How does a small helical protein grip a site that mixes greasy side chains with hydroxyl groups, backbone edges and lysines? Nonpolar surfaces need a close fit, while polar groups that give up water need new partners. The target here is a zinc finger protein from Eubacteriales, or possibly one domain of it.

Target sequence: MNKSREIVCIVCPNGCRMNVAYDENNEVTLVENASCKKGEEYAVNEIQFPKRSITSTVGVINGVLPLVSVRTDKPIPKEKISAALDEIKKIRLEAPVTFHQIIINDLLGTGAQLISTKEVTKVEKL

Starting binder, 64 residues: SDDEDLTDEEVARFRAALEAEGKDTSDERIVRRALLLAKQLFPDDPEADFPPNIAEELFDAVAN

Structure prediction before any mutation:
């Protein structure tokens, strides 16, 4: 069964409104009203390469909590989520961790940052 | 947050996520501590469907 979606191009200032037809496997079959190849490629990528945000945790050393919650500041390609989670689980942060601290500036080359969503203060040793 | 704020339903849901990842959930105290940590880290999402990696990380953090 064919599906369609309107996508507004963000590659250039023209903001072309494209109609994209695709199948149940997210394979694009037609792109209408694209003004240029870059716009057409943008539309195809938006359909064929779905993106998701990540929420996870990172280990904290000497913190009042042993983990801090983290998230990506924007969605990343769905196929990179497993590798991203593997990278995130290896991270250990030294307390204190501040709110919205940038932990990874460019997660797996996606342009997304990994940021904290909670403050974790340093524990005082006895 | 409240130490007695855990319902049987949310504990069961969290235990199921841990068991899906092969964790030994026989010690309910560890399961409950991990869920309490989850509620501290994600206070606005108490019925969130935690991905397996989050449940596993929480469990491992309190089991040690």
């Amino acid at each position: 069964m064919n599906k369609s979606r309107e996508i507004v191009c963000i590659v250039c200032p023209n903001g072309c409104r494209m109609n994209v037809a695709y199948d149940e496997n997210n394979e694009v079959t037609l792109v209408e009203n694209a003004s240029c190849k870059k716009g057409e490629e943008y539309a195809v990528n938006e359909i064929q390469f779905p993106k998701r945000s990540i929420t996870s945790t990172v280990g904290v050393i000497n913190g009042v909590l042993p983990l801090v919650s983290v998230r990506t500041d924007k969605p990343i390609p769905k196929e990179k989520i497993s590798a991203a989670l593997d990278e995130i689980k290896k991270i250990r942060l030294e307390a204190p961790v501040t709110f919205h601290q940038i932990i990874i500036n460019d997660l797996l080359g996606t342009g997304a940052q990994l940021i904290s969503t909670k403050e974790v203060t340093k524990v005082e040793k006895l | 947050s409240d130490d007695e704020d855990l319902t049987d339903e949310e504990v069961a849901r969290f235990r199921a996520a841990l068991e899906a990842e092969g964790k030994d959930t026989s010690d309910e105290r560890i399961v409950r501590r991990a869920l309490l940590l989850a509620k501290q880290l994600f206070p606005d999402d108490p019925e969130a469907d935690f991905p397996p990696n989050i449940a596993e990380e929480l469990f491992d953090a309190v089991a040690n």

Every structure and outcome below is computed, and nothing comes from a binding experiment.

At the start, the binder's second helix lays Leu37 against target Leu65 and Pro66, and Leu41 against target Leu67 and Val68. Backbone hydrogen bonds link binder Gln40 to target Lys118 and binder Leu41 to target Ser69. From a binder loop, Phe42 covers target Thr55, Thr57 and Ser69. The fourth helix sets Ile54 on target Thr55 and Ser56, Leu58 on target Leu67, and Ala61 on target Pro66 and Leu67.

Each candidate is compared with the reference, the best design so far, and its substitutions carry forward only if it wins. All substitutions are in the binder.

What does Glu57Tyr + Leu58Phe do? Predicted binding is much weaker. In the reference, Glu57 only grazes target Thr57, Leu67 and Lys89, while Leu58 rests on Leu67. Neighboring aromatic rings may crowd this face, but the candidate has no reliable placement on the target, so its contacts cannot be read.

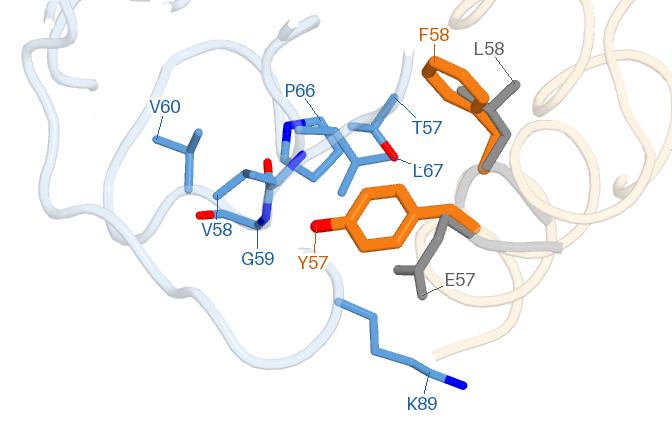
Glu57Tyr + Leu58Phe laid onto the reference pose near target Thr57, Leu67 and Lys89, with old side chains gray, new ones orange and target residues blue. Only one of the repeated predictions is pictured each time, with dashes for its possible hydrogen bonds; the description keeps to bonds found in a majority of the models.

How does Leu41Gln + Glu57Trp fare? It binds far more weakly in the prediction, with no dependable pose. Glutamine puts a polar amide where leucine meets target Leu67 and Val68, and tryptophan adds bulk at 57. Either could be costly.

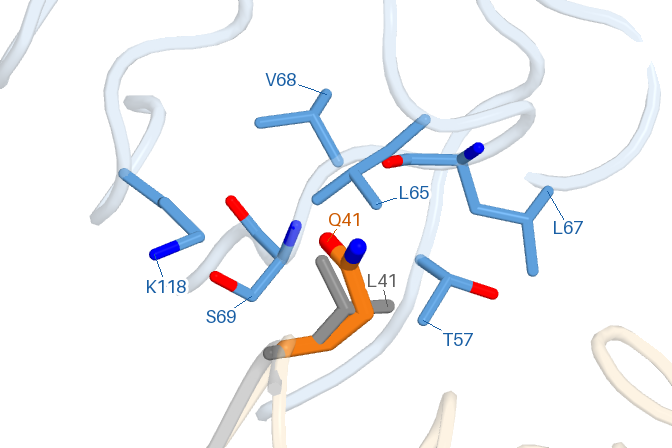
Leu41Gln laid onto the reference pose near target Leu67, Val68 and Ser69.

What about Phe42Val + Asn53Ala? Predicted binding weakens, and the pose is uncertain. Asn53, in the fourth helix, only brushes target Ser56 and Leu85, so suspicion falls more on valine, which probably cannot span Thr55, Thr57 and Ser69 as the ring does.

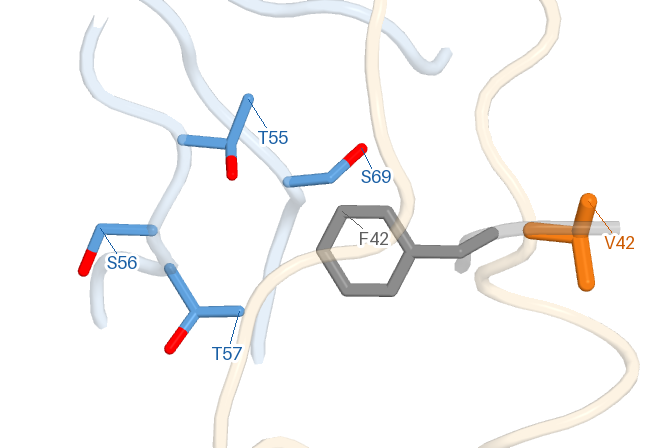
Phe42Val near target Thr55, Thr57 and Ser69.

Where does Phe42His + Glu57Met lead? To weaker predicted binding and an unresolved placement. Histidine keeps a ring at 42, though a smaller, more polar one, and methionine removes the charge at 57. Their effects cannot be separated.

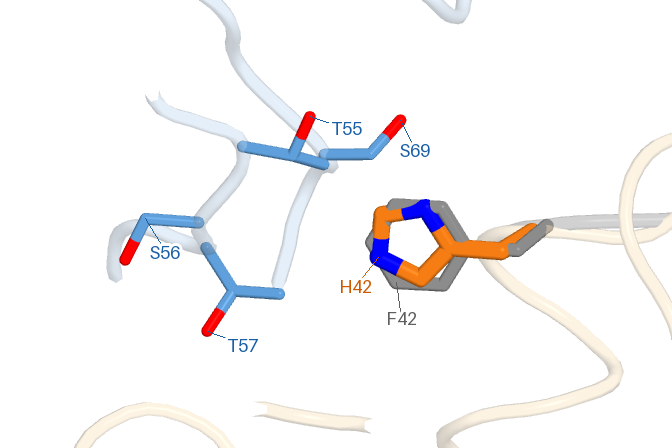
Phe42His near target Thr55, Thr57 and Ser69.

What follows from Leu58Lys + Ala61Ile? Modelled binding is much weaker, and no pose is trustworthy. Lysine brings charge toward the nonpolar target Leu67, while isoleucine may be too large where alanine nestles against Pro66 and Leu67.

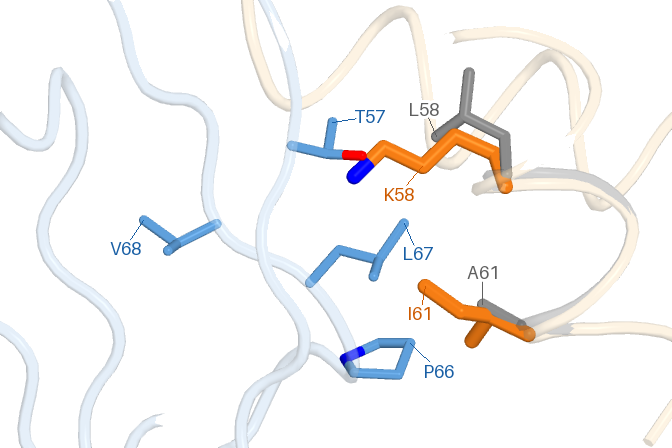
Leu58Lys + Ala61Ile laid onto the reference pose near target Pro66 and Leu67.

How does Leu37Ile + Leu41Ile compare? Predicted binding is weaker, without a settled pose. Both side chains keep their size and greasiness but now branch nearer the backbone. This suggests that shape matters along target Leu65 to Val68, or that the binder helix tolerates such branching poorly.

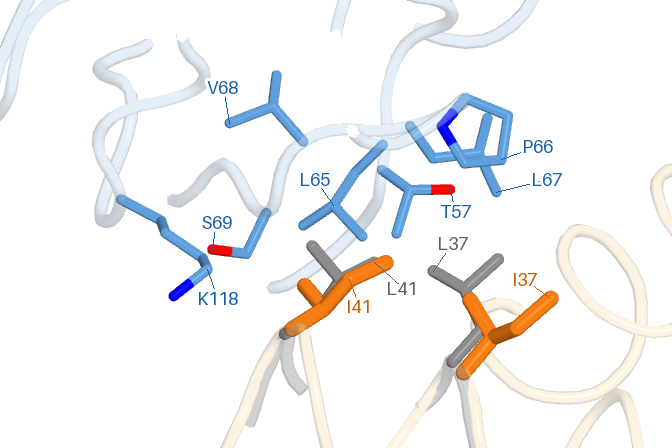
Leu37Ile + Leu41Ile beside target Leu65, Pro66, Leu67 and Val68.

What happens with Leu41Trp + Asn53Trp? Predicted binding falls sharply, and the placement is unreliable. A large ring at 41 could disturb both the fit against target Leu67 and Val68 and the backbone bond to Ser69, although the ring at 53 may share the blame.

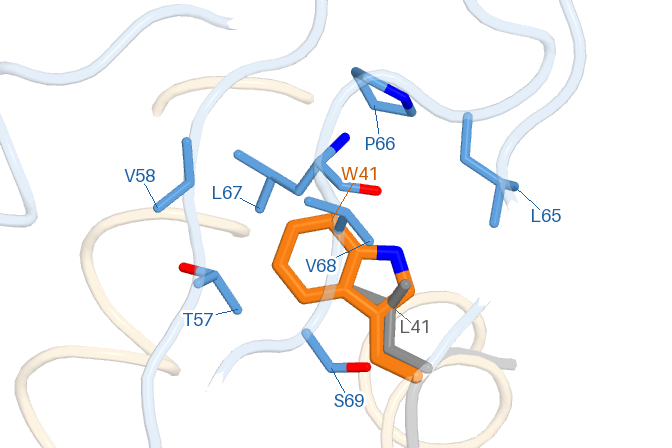
Leu41Trp laid onto the reference pose near target Leu67, Val68 and Ser69.

And Leu37Asn + Ile54Val? The prediction is for far weaker binding, with no clear pose. Asparagine offers a short polar group to target Leu65 and Pro66, plausibly a poor match, while valine trims the side chain that meets Thr55 and Ser56.

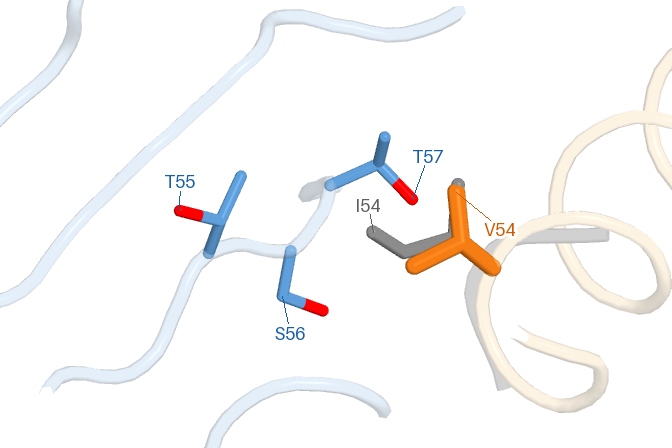
Ile54Val laid onto the reference pose near target Thr55, Ser56 and Thr57.

What comes of Gln40Tyr + Ala61Phe? Computed binding is weaker and the pose doubtful. The backbone bond from 40 to target Lys118 has no obvious use for a ring, and phenylalanine may overfill the space by Pro66 and Leu67.

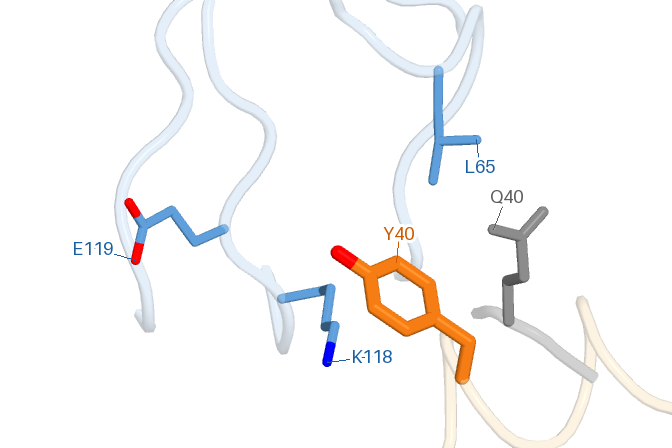
Gln40Tyr near target Leu65, Lys118 and Glu119.

What is the effect of Glu57His + Leu58Ala? Predicted binding is stronger, and this candidate becomes the reference. Where glutamate made only glancing contact, His57 hydrogen-bonds to both the backbone and the side chain of target Thr57 and leans on Lys89. Ala58 nearly lets go of target Leu67. Elsewhere, binder Glu56 gains a salt bridge to Lys89, and Gln40 gains contact with target Leu65. A compact polar ring seems to suit the threonine, and alanine may give it room, but neither substitution is tested alone.

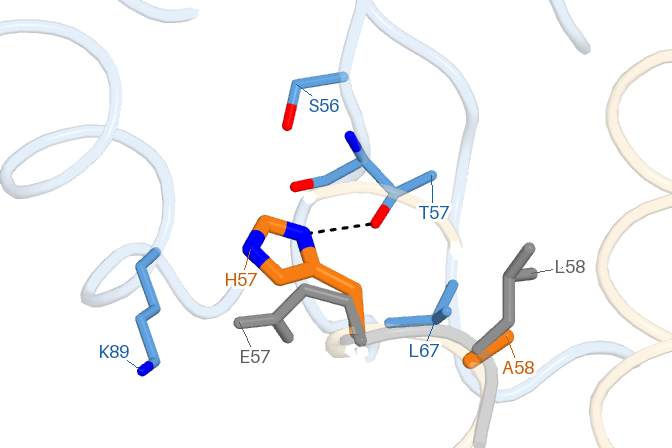
Glu57His + Leu58Ala near target Ser56, Thr57, Leu67 and Lys89.

How does Asn53Phe + Ile54Ser perform? Predicted binding is much weaker, with no credible pose. In the new reference, Asn53 hydrogen-bonds to target Ser56, which a phenyl ring cannot do. Serine also removes most of the nonpolar surface that Ile54 presents to Thr55 and Ser56.

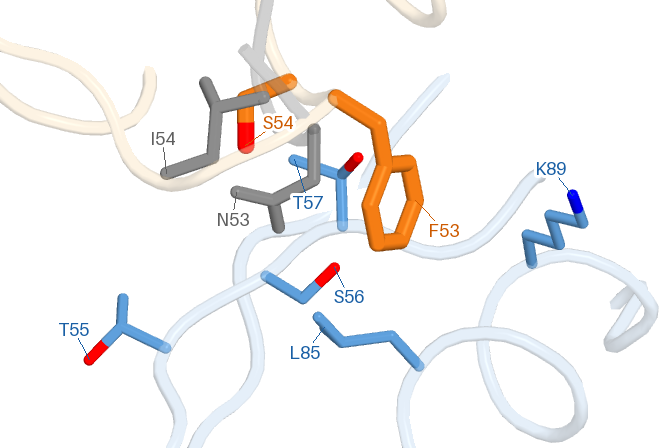
Asn53Phe + Ile54Ser near target Thr55, Ser56 and Leu85.

What does Glu21Lys + Ile54Val bring? Stronger predicted binding, so both substitutions are kept. Position 21, in the first helix, makes no lasting target contact before or after, so contacts do not explain any part it plays. Val54 stays on target Ser56 but leaves Thr55, whose backbone gains a hydrogen bond from binder Asn53. The smaller neighbor may let Asn53 approach. Valine's acceptance here also points toward Leu37Asn as the earlier problem, though the background differs.

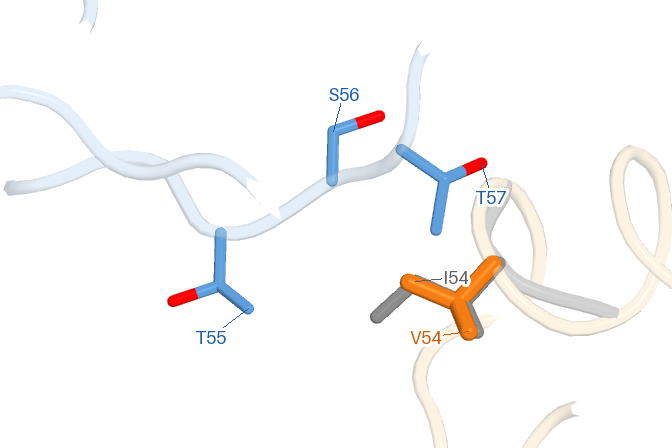
Ile54Val near target Thr55, Ser56 and Thr57.

What about Gln40Glu + Ala58Phe? Modelled binding is far weaker, and the placement is uncertain. Both positions make only light contact in the reference, 40 with target Leu65 and Lys118, and 58 with Leu67. Charge beside Leu65 may be unwelcome, and phenylalanine at 58 again accompanies a large loss, hinting at limited room.

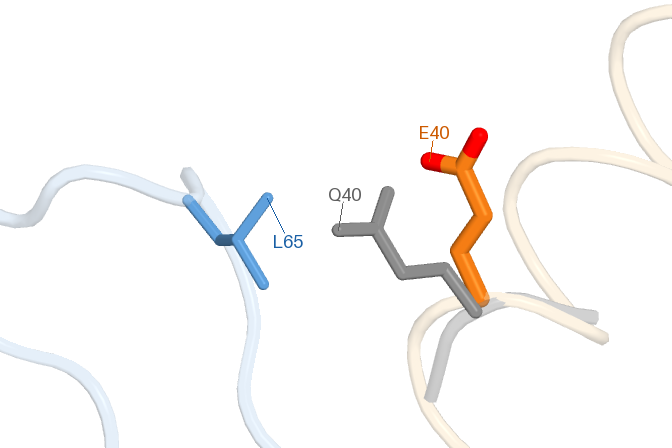
Gln40Glu beside target Leu65.

How does Pro51Gln + Asn53His turn out? Predicted binding strengthens, making this the reference. Loop position 51 only skims target Thr55 with either residue. His53 keeps the bond to the Thr55 backbone and the contact with Leu85, and now lies against Ser56 instead of hydrogen-bonding to it. Val54 loses its contact with Ser56, and His57 loses close packing against target Thr57 while retaining its hydrogen bonds. Histidine may usefully combine a polar group with a flat face, but the contacts alone do not account for the gain.

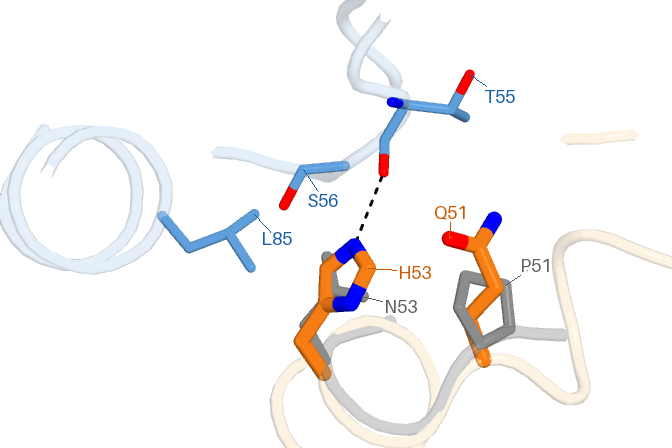
Pro51Gln + Asn53His near target Thr55, Ser56 and Leu85.

What results from Gln40Val + Phe59Tyr? Predicted binding is much weaker. Val40 keeps the contact with target Leu65 and adds a backbone bond to Lys118, while position 59, in the fourth helix, has no consistent target contact either way. However, the salt bridge from binder Glu56 to target Lys89 disappears. A local gain can evidently accompany a loss across the interface.

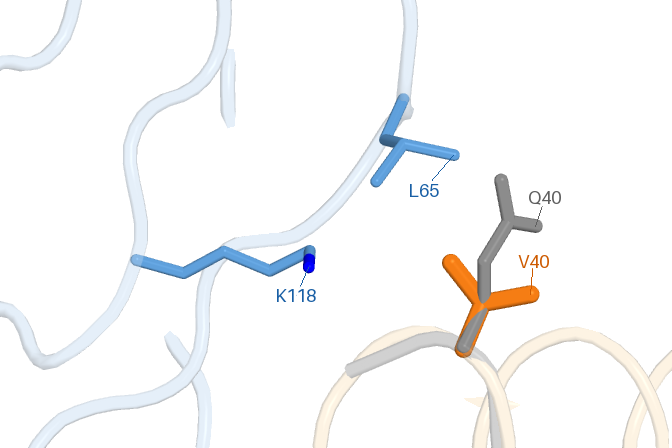
Gln40Val near target Leu65 and Lys118.

And Gln40Val + Asp45Glu? Again predicted binding is far weaker, this time without a reliable pose. Loop residue Asp45 has no regular target contact to lose. Valine is common to both candidates and so is the likelier cause, perhaps because its branching suits the helix less well than glutamine.

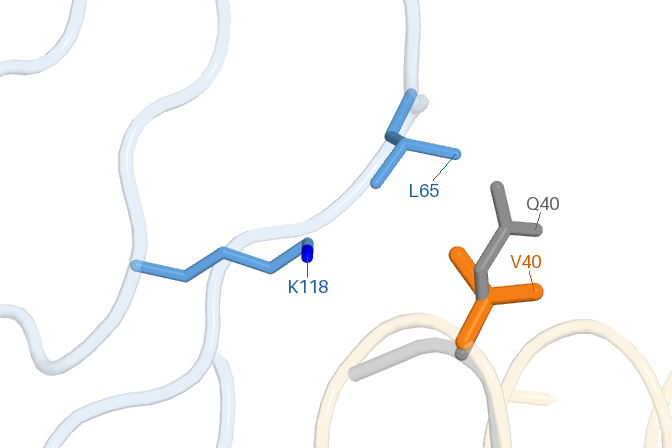
Gln40Val laid onto the reference pose near target Leu65 and Lys118.

What does Leu37Val + His53Ile do? Computed binding is much weaker, and the pose is unsettled. Valine may fall short of target Pro66, which Leu37 reaches, and the isoleucine side chain cannot hydrogen-bond to the Thr55 backbone.

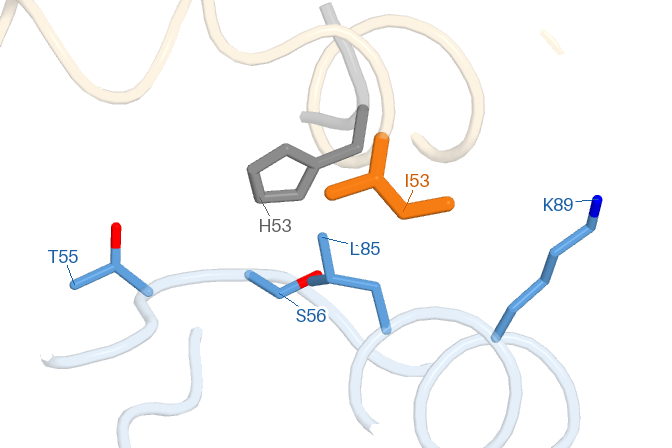
His53Ile near target Thr55, Ser56 and Leu85.

The best design overall carries Glu21Lys + Pro51Gln + Asn53His + Ile54Val + Glu57His + Leu58Ala. Its predicted binding is much stronger than that of the start, and its modelled interface is confident.

Final binder: SDDEDLTDEEVARFRAALEAKGKDTSDERIVRRALLLAKQLFPDDPEADFQPHVAEHAFDAVAN

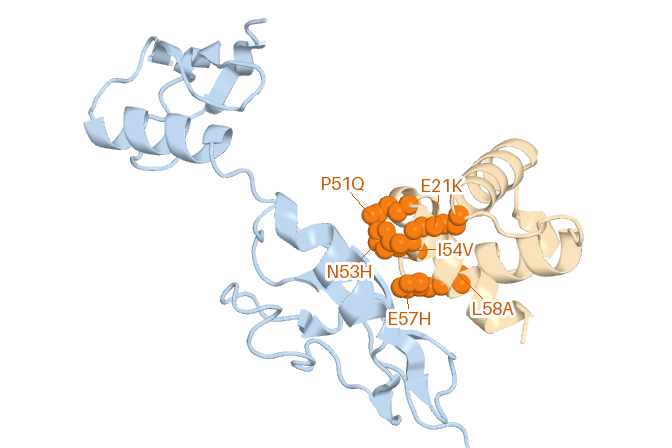
The final complex, with the target pale blue, the binder pale orange and side chains that differ from the start as orange spheres.

For this target, the predictions favor a closely fitted nonpolar patch: binder Leu37 on target Pro66, Leu41 on Leu67 and Val68 with its backbone bond to Ser69, Phe42 across Thr55, Thr57 and Ser69, and a small Ala61 against Pro66 and Leu67. Glutamine is the preferred residue at 40, beside target Leu65.

Along the fourth helix, they favor polar partners: histidine at 53 for the target Thr55 backbone, histidine at 57 for target Thr57, and glutamate at 56 for target Lys89, with modest side chains at 54 and 58.

They disfavor polar or reshaped replacements for the leucines at 37 and 41, replacing Phe42 with smaller residues, valine at 40, nonpolar residues at 53, and large aromatics at 57, 58 or 61. Since every candidate pairs its substitutions, each single-position preference remains an inference.